# Substitutions in an antibody against ribosomal protein uS8

The target is small ribosomal subunit protein uS8 from Bradyrhizobium sp.: MSTHDPISDLITRIRNAQMRSKSKVTTPGSKMRASVLEVLKSEGYIRGYATLEHPSGRSEIEIELKYFDGEPVIREIERVSKPGRRVYTSVKNLPRVNNGLGISVLSTPKGIMADHSARDANVGGEVLFTVF

The starting antibody Fv, with VH and VL each numbered sequentially: VH: QVQLVQSGAEVKKPGSSVKVSCKASGYTIDKFSTSWVRQAPGQGLEYLGIIKLFFGSINYNEKFKGRVTITADKSTSTAYMELSSLRSEDTAVYYCARVLFNPRTGRYGMDVWGQGTMVTVSS VL: DVVMTQSPLSLPVTLGQPASISCRSSQSLLDSDGNNQLYWFQQRPGQSPRRLIYEVSNRASGVPDRFSGSGSGTDFTLKISRVEAEDVGVYYCMQLLERPKTFGQGTKLEIK

Folding the sequences together gives this model.
Amino acid sequence: MSTHDPISDLITRIRNAQMRSKSKVTTPGSKMRASVLEVLKSEGYIRGYATLEHPSGRSEIEIELKYFDGEPVIREIERVSKPGRRVYTSVKNLPRVNNGLGISVLSTPKGIMADHSARDANVGGEVLFTVF
Amino acid sequence: QVQLVQSGAEVKKPGSSVKVSCKASGYTIDKFSTSWVRQAPGQGLEYLGIIKLFFGSINYNEKFKGRVTITADKSTSTAYMELSSLRSEDTAVYYCARVLFNPRTGRYGMDVWGQGTMVTVSS
Amino acid sequence: DVVMTQSPLSLPVTLGQPASISCRSSQSLLDSDGNNQLYWFQQRPGQSPRRLIYEVSNRASGVPDRFSGSGSGTDFTLKISRVEAEDVGVYYCMQLLERPKTFGQGTKLEIK
Repeated sequence: MSTHDPISDLITRIRNAQMRSKSKVTTPGSKMRASVLEVLKSEGYIRGYATLEHPSGRSEIEIELKYFDGEPVIREIERVSKPGRRVYTSVKNLPRVNNGLGISVLSTPKGIMADHSARDANVGGEVLFTVF
Repeated sequence: QVQLVQSGAEVKKPGSSVKVSCKASGYTIDKFSTSWVRQAPGQGLEYLGIIKLFFGSINYNEKFKGRVTITADKSTSTAYMELSSLRSEDTAVYYCARVLFNPRTGRYGMDVWGQGTMVTVSS
Repeated sequence: DVVMTQSPLSLPVTLGQPASISCRSSQSLLDSDGNNQLYWFQQRPGQSPRRLIYEVSNRASGVPDRFSGSGSGTDFTLKISRVEAEDVGVYYCMQLLERPKTFGQGTKLEIK
């Protein structure tokens, strides 16, 4: 399993776990992954996450997935910017996902944040992925 | 503007069936859920079931399971509720409603309602 | 089935005075995310129901701030701080936690 794109790997792990109705899924630990998961948690798409340190020194993150009425809360989660084909946007050109019912997650100079937070902070950046 | 427009009033005989339509405009029906609720004259609201098109699932109130069928046609943006083996106590106004889902705030519920369809079952 | 019990079932109110409607569920409406799945709907005479309050206390778009909701677990309250003529109708609480989704009996609000 290639990790040339850790964000795509994370998204795929979440999507696959929800398709199987799992309550939890793990991913390798990293600062970037934790920052992305913090946005997903604060926007209500996951219940939470916690970093687990193994005796070997390896770090992993356990993600608590969120469901409502028997269905996953995350309906769609799609990679936008990829290694080899980065996607950037200004605040002015930042589109709304599903008429504002979803979000874009951006990497900005002020950190990783949702599109509405980027608008409030008046910053553009790299569009990492969308979620609905 | 988001709206739900239902088919017209129907008068039916006991033992027959009725199919009520609910046409959505101003949004994509396949990304939302549509629920059905009825109200007998002078009575309260009773939940019939929900079609969750995005997830490909349908849930029925067990009281009506076997008599109610909920379907949808994405190409016409229309949901349907069919009730079979009609009885006089099935006389009611039938409503469809869009179920809004907002995971940040937990805003679930029926945010847009159709105008209602009166179904009268003469015994 | 989760039973939703409203009180009172009939509520005559003097115009401009407050009104309070109680809703009790037969079991807790608290979900695993810490949210109570309790909703309020208003049905004016001859009209479809409309959503007033979602998840206990949040006003839906276009609902005046004289409407407020409170409560947790099994006991919930809808309040109208100053009743206006347009508030006449039937008010329903609804739970969305357990299948089948169920409504209270309704509370008919009338002007004295």

Every structure and binding outcome here comes from prediction rather than measurement.

## 1. VH F55Y

What does a hydroxyl on this CDR-H2 ring do?

Predicted affinity is essentially unchanged, so the starting design remains the reference. Both rings lie against target E71, P72 and R75. Tyrosine adds a hydrogen bond to the P72 backbone without evident benefit.

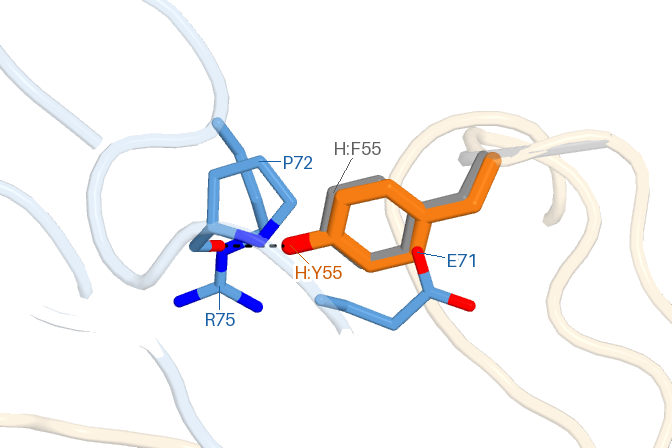
VH F55Y beside target E71, P72 and R75, with the old side chain gray, the new orange and the target residues blue. Each close-up shows one of several predicted models, with close polar atoms joined by dashes; the text follows the consensus of the predictions, so the two can differ.

## 2. VH F54L and VL Q37Y

What if CDR-H2 loses a ring while CDR-L1 gains one?

Predicted binding holds level, and the reference stays. VH L54 keeps contact with target R75 but loses E76, while VL Y37 meets target F68 as glutamine does. The pairing could hide opposing effects.

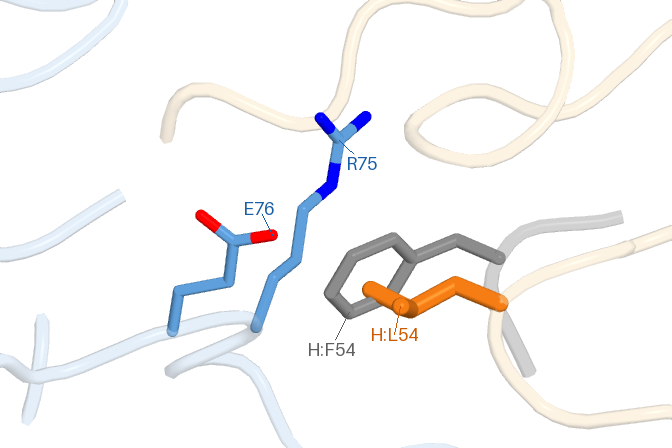
VH F54L near target R75 and E76.

## 3. VH K31F and VH L100D

How does a CDR-H1 phenylalanine fare alongside a CDR-H3 aspartate?

Predicted affinity is slightly higher, and this variant becomes the reference. VH position 31 gives up a salt bridge to target E76, settles against N98, L101 and F132, and hydrogen-bonds to R75 through its backbone. A ring plausibly suits this partly nonpolar patch. VH D100 makes no lasting target contact, but may contribute indirectly.

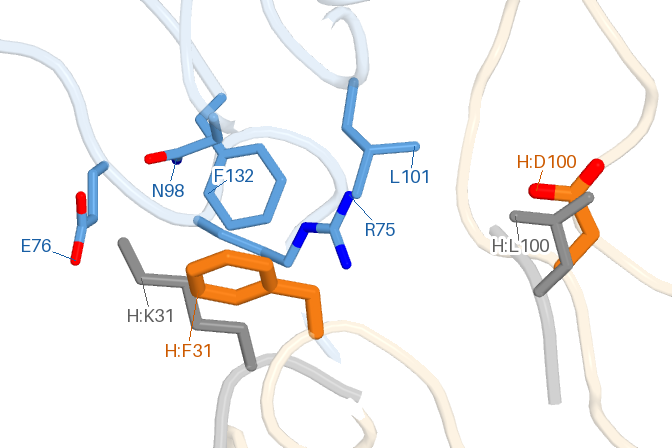
VH K31F and L100D with target R75, E76, N98, L101 and F132.

## 4. VH R104E and VH Y108F

What follows from reversing a charge and removing a hydroxyl in CDR-H3?

The pair is predicted to diminish binding greatly. The variant cannot be placed reliably, so its contacts are unknown. In the reference, VH R104 forms a salt bridge with target E43, and VH Y108 touches target F68. Repulsion between glutamates is a plausible but unisolated cause.

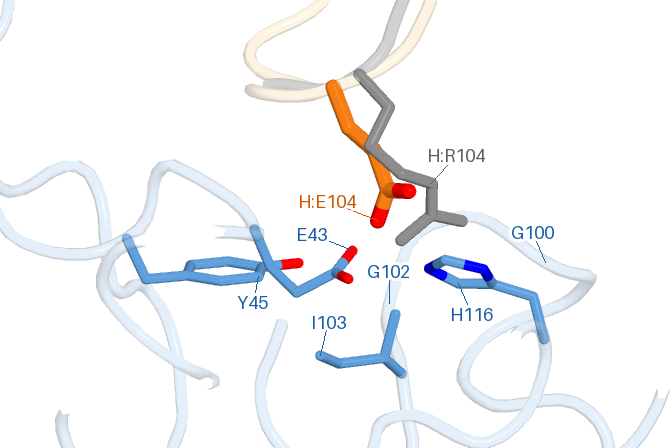
VH R104E near target E43, Y45, I103 and H116.

## 5. VH F54R and VH P103N

What happens when both these positions turn polar?

Predicted affinity is far lower, and the modelled arrangement is uncertain. The substitutions remove a ring lying against target R75 and E76 and a proline against G44 and Y45. Repulsion from R75 or a looser CDR-H3 could be responsible.

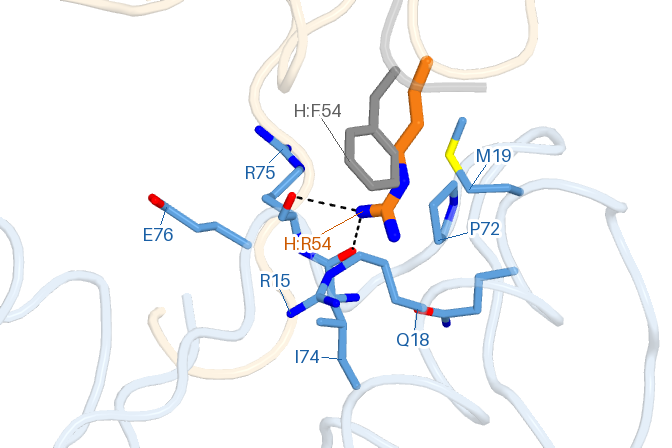
VH F54R, with the old binder overlaid on the new pose, near target P72, I74, R75 and E76.

## 6. VH F55N and VL L96I

How do a CDR-H2 amide and a rebranched CDR-L3 side chain fare?

Together they are predicted to diminish binding. VH N55 hydrogen-bonds to target E71 but lacks the ring's contacts with P72 and R75. VL I96 engages target F68 more fully, apparently too little to compensate.

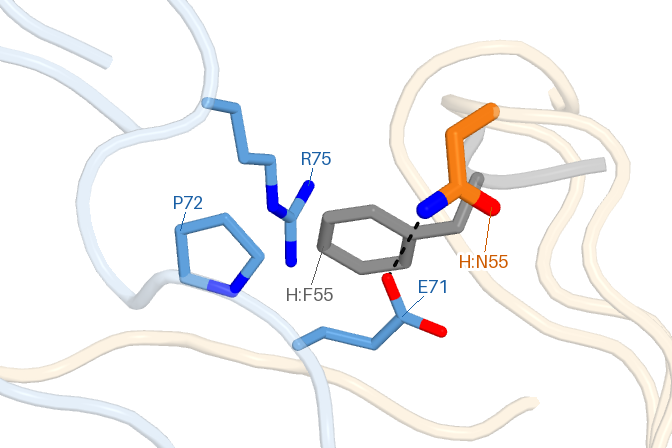
VH F55N beside target E71, P72 and R75.

## 7. VH S57T and VL K101H

What comes of changing the partners of target E71 and D69?

The pair is predicted to boost binding and joins the reference. VH T57 keeps the hydrogen bond to E71, while VL H101 replaces a salt bridge to D69 with a hydrogen bond. These contacts do not clearly explain the gain, and neither substitution is tested alone.

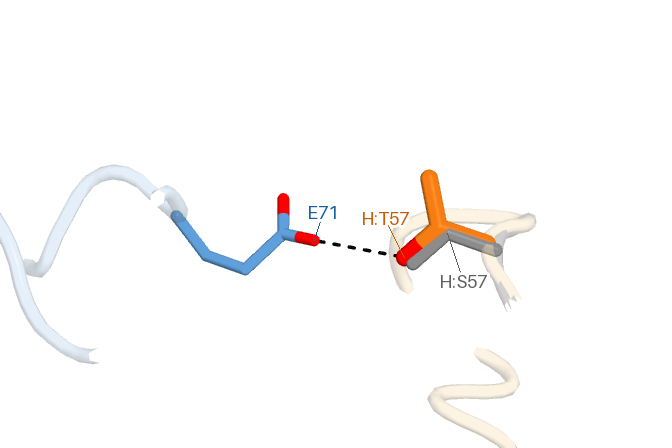
VH S57T beside target E71.

## 8. VH L53P and VH T105L

Do positions without lasting target contacts matter?

Predicted affinity is probably lower. VH P53 stays disengaged, and VH L105 only grazes target G100 and L101. Nearby, VH R104 loses its salt bridge to target E43, suggesting an indirect effect on loop shape.

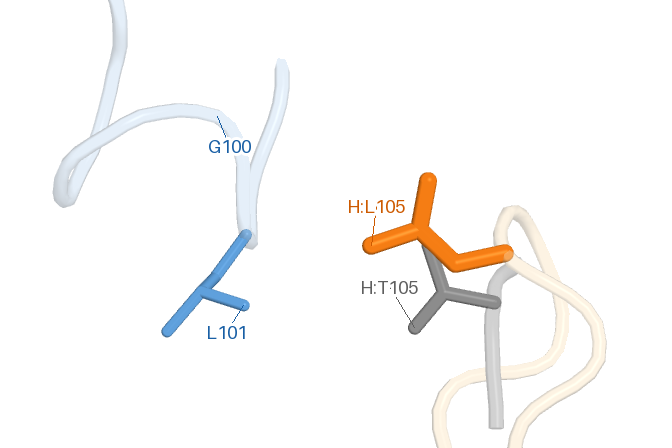
VH T105L near target G100 and L101.

## 9. VH F31N and VL L96M

What if CDR-H1 takes an amide and CDR-L3 a methionine?

Predicted binding barely moves, and the reference stands. VH N31 still touches target L101 and F132, and it hydrogen-bonds to N98. VL M96 preserves contact with target F68. A ring at VH 31 seems dispensable in this pairing.

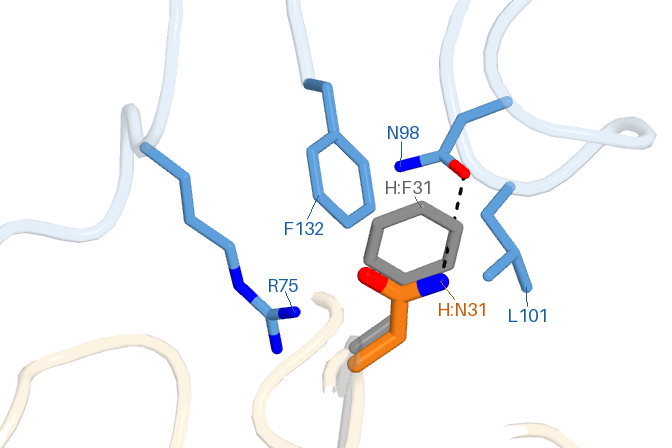
VH F31N among target R75, N98, L101 and F132.

## 10. VH F54L and VL E98Q

How does leucine fare when paired with a neutralized CDR-L3 acid?

Predicted affinity is much lower. VH L54 keeps target R75 and F132 but loses E76, and the salt bridge from VH R104 to target E43 disappears. Neither residue at VL 98 touches the target consistently, so contacts leave its role unexplained.

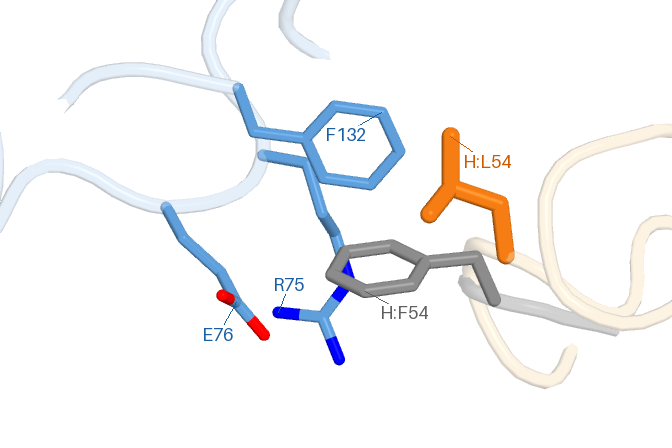
VH F54L with target R75, E76 and F132.

## 11. VH N102V and VH T105L

What does a more hydrophobic CDR-H3 do?

It is predicted to diminish binding. VH V102 exchanges a hydrogen bond to the target L101 backbone for nonpolar contact, while VH L105 finds no stable partner. The leucine may add hydrophobic surface without burying it, as variant 8 also suggests.

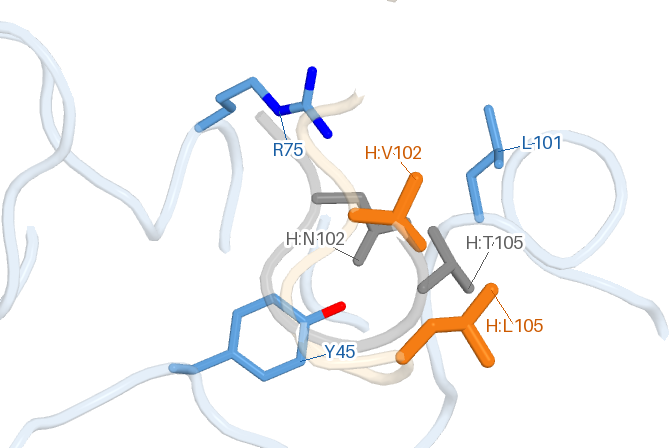
VH N102V and T105L near target Y45, R75 and L101.

## 12. VH F54L

What does this substitution do alone?

Predicted affinity is lower. Leucine again loses target E76, and neighbouring VH F55 loses target P72. The ring probably covers this surface better. Variant 2 may mask that cost through its second substitution or its different reference.

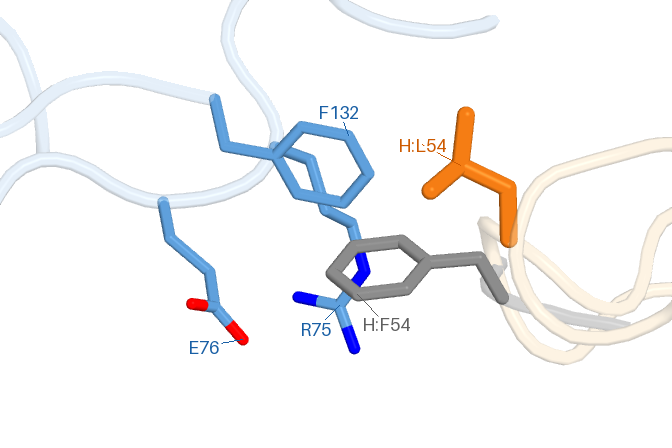
VH F54L beside target R75, E76 and F132.

## 13. VH F101Y and VH N102L

What if one CDR-H3 residue gains polarity and its neighbour loses it?

Predicted affinity is about the same, and neither substitution is kept. VH Y101 gains a hydrogen bond to target D69 but leaves E71. VH L102 trades the bond to the target L101 backbone for contact with R75, L101 and F132. Gains and losses may cancel.

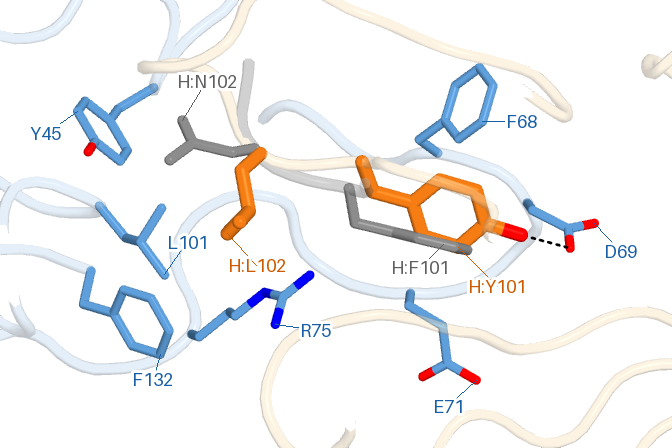
VH F101Y and N102L with target F68, D69, E71, R75, L101 and F132.

## 14. VH F54I and VH F101Y

How does the same tyrosine fare with isoleucine in CDR-H2?

The combination is predicted to diminish binding. VH Y101 again bonds to target D69, while VH I54, like leucine, misses target E76. The absent ring is a likely contributor, though isoleucine is not tested alone.

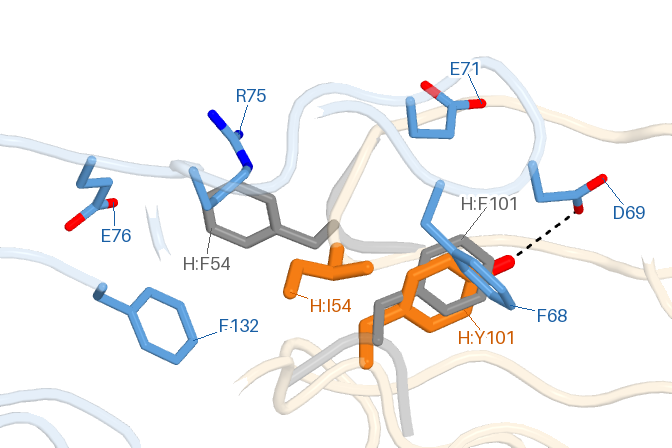
VH F54I and F101Y with target F68, D69, R75, E76 and F132.

## 15. VH F54W

What does a larger ring do here?

Tryptophan is predicted to boost binding, and this variant becomes the reference. It retains target R75, E76 and F132 and adds a hydrogen bond to the R75 backbone. The indole probably helps by combining a broad face with an NH donor.

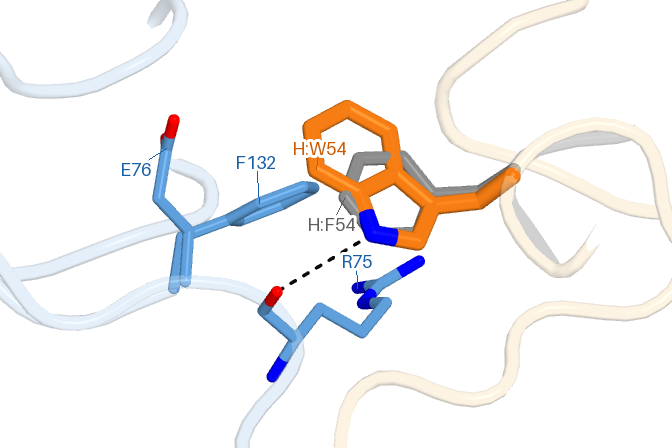
VH F54W beside target R75, E76 and F132.

## 16. VH N102W and VL L96Y

What about large rings in CDR-H3 and CDR-L3?

Predicted affinity is lower. VH W102 touches target R75, L101 and F132 but forfeits the L101 backbone bond. VL Y96 reaches target F68 and D69, while VH F101 shifts away from D69 and E71. The combined bulk may crowd CDR-H3.

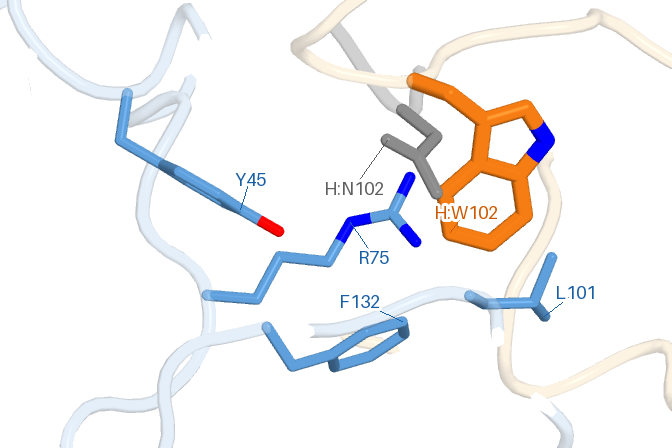
VH N102W near target Y45, R75, L101 and F132.

## 17. VH F31K and VH F101Y

What happens when the original lysine returns alongside this tyrosine?

The pair is predicted to diminish binding sharply. VH K31 regains its salt bridge to target E76 but loses L101, and VH Y101 leaves target F68, D69 and E71 for R75. Variants 3 and 13 show little difference for these residues, so the size of the loss may depend on their combination or on VH W54.

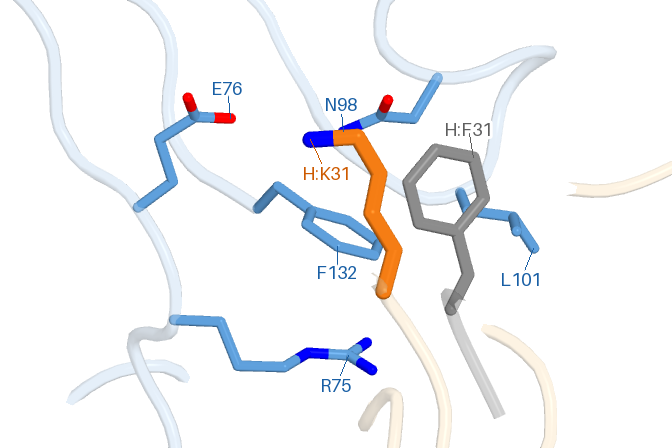
VH F31K among target R75, E76, N98, L101 and F132.

## What uS8 wants from a binder

Variant 15 is the best overall, with predicted affinity far higher than the start and a moderately confident modelled interface.

It carries VH K31F, F54W, S57T and L100D, plus VL K101H: VH: QVQLVQSGAEVKKPGSSVKVSCKASGYTIDFFSTSWVRQAPGQGLEYLGIIKLWFGTINYNEKFKGRVTITADKSTSTAYMELSSLRSEDTAVYYCARVDFNPRTGRYGMDVWGQGTMVTVSS VL: DVVMTQSPLSLPVTLGQPASISCRSSQSLLDSDGNNQLYWFQQRPGQSPRRLIYEVSNRASGVPDRFSGSGSGTDFTLKISRVEAEDVGVYYCMQLLERPHTFGQGTKLEIK

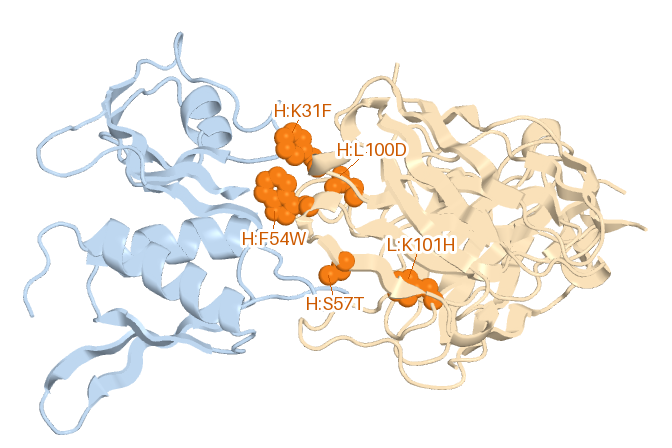
The final complex, with the target pale blue, the binder pale orange and side chains that differ from the start as orange spheres.

The predictions most clearly favor an aromatic residue at VH 54, preferably tryptophan, against target R75, E76 and F132. Paired substitutions suggest keeping a ring at VH 55 over target P72, and phenylalanine or asparagine at VH 31 beside target L101 and F132.

The favored design surrounds target F68 with VH F101, VH Y108 and VL Q37, and meets acidic target D69 and E71 with VH K52, VH T57 and VL R99. VH P103 rests on target G44 and Y45, while salt bridges join VH R104 to target E43 and VL D33 to target R47 and K66.

The predictions disfavor leucine at VH 54. With less certainty about individual causes, they also disfavor isoleucine or arginine there, asparagine at VH 55 or 103, an acid at VH 104, leucine at VH 105, and large rings at VH 102 and VL 96 together. An added hydrogen bond looks most promising when the surrounding contacts survive.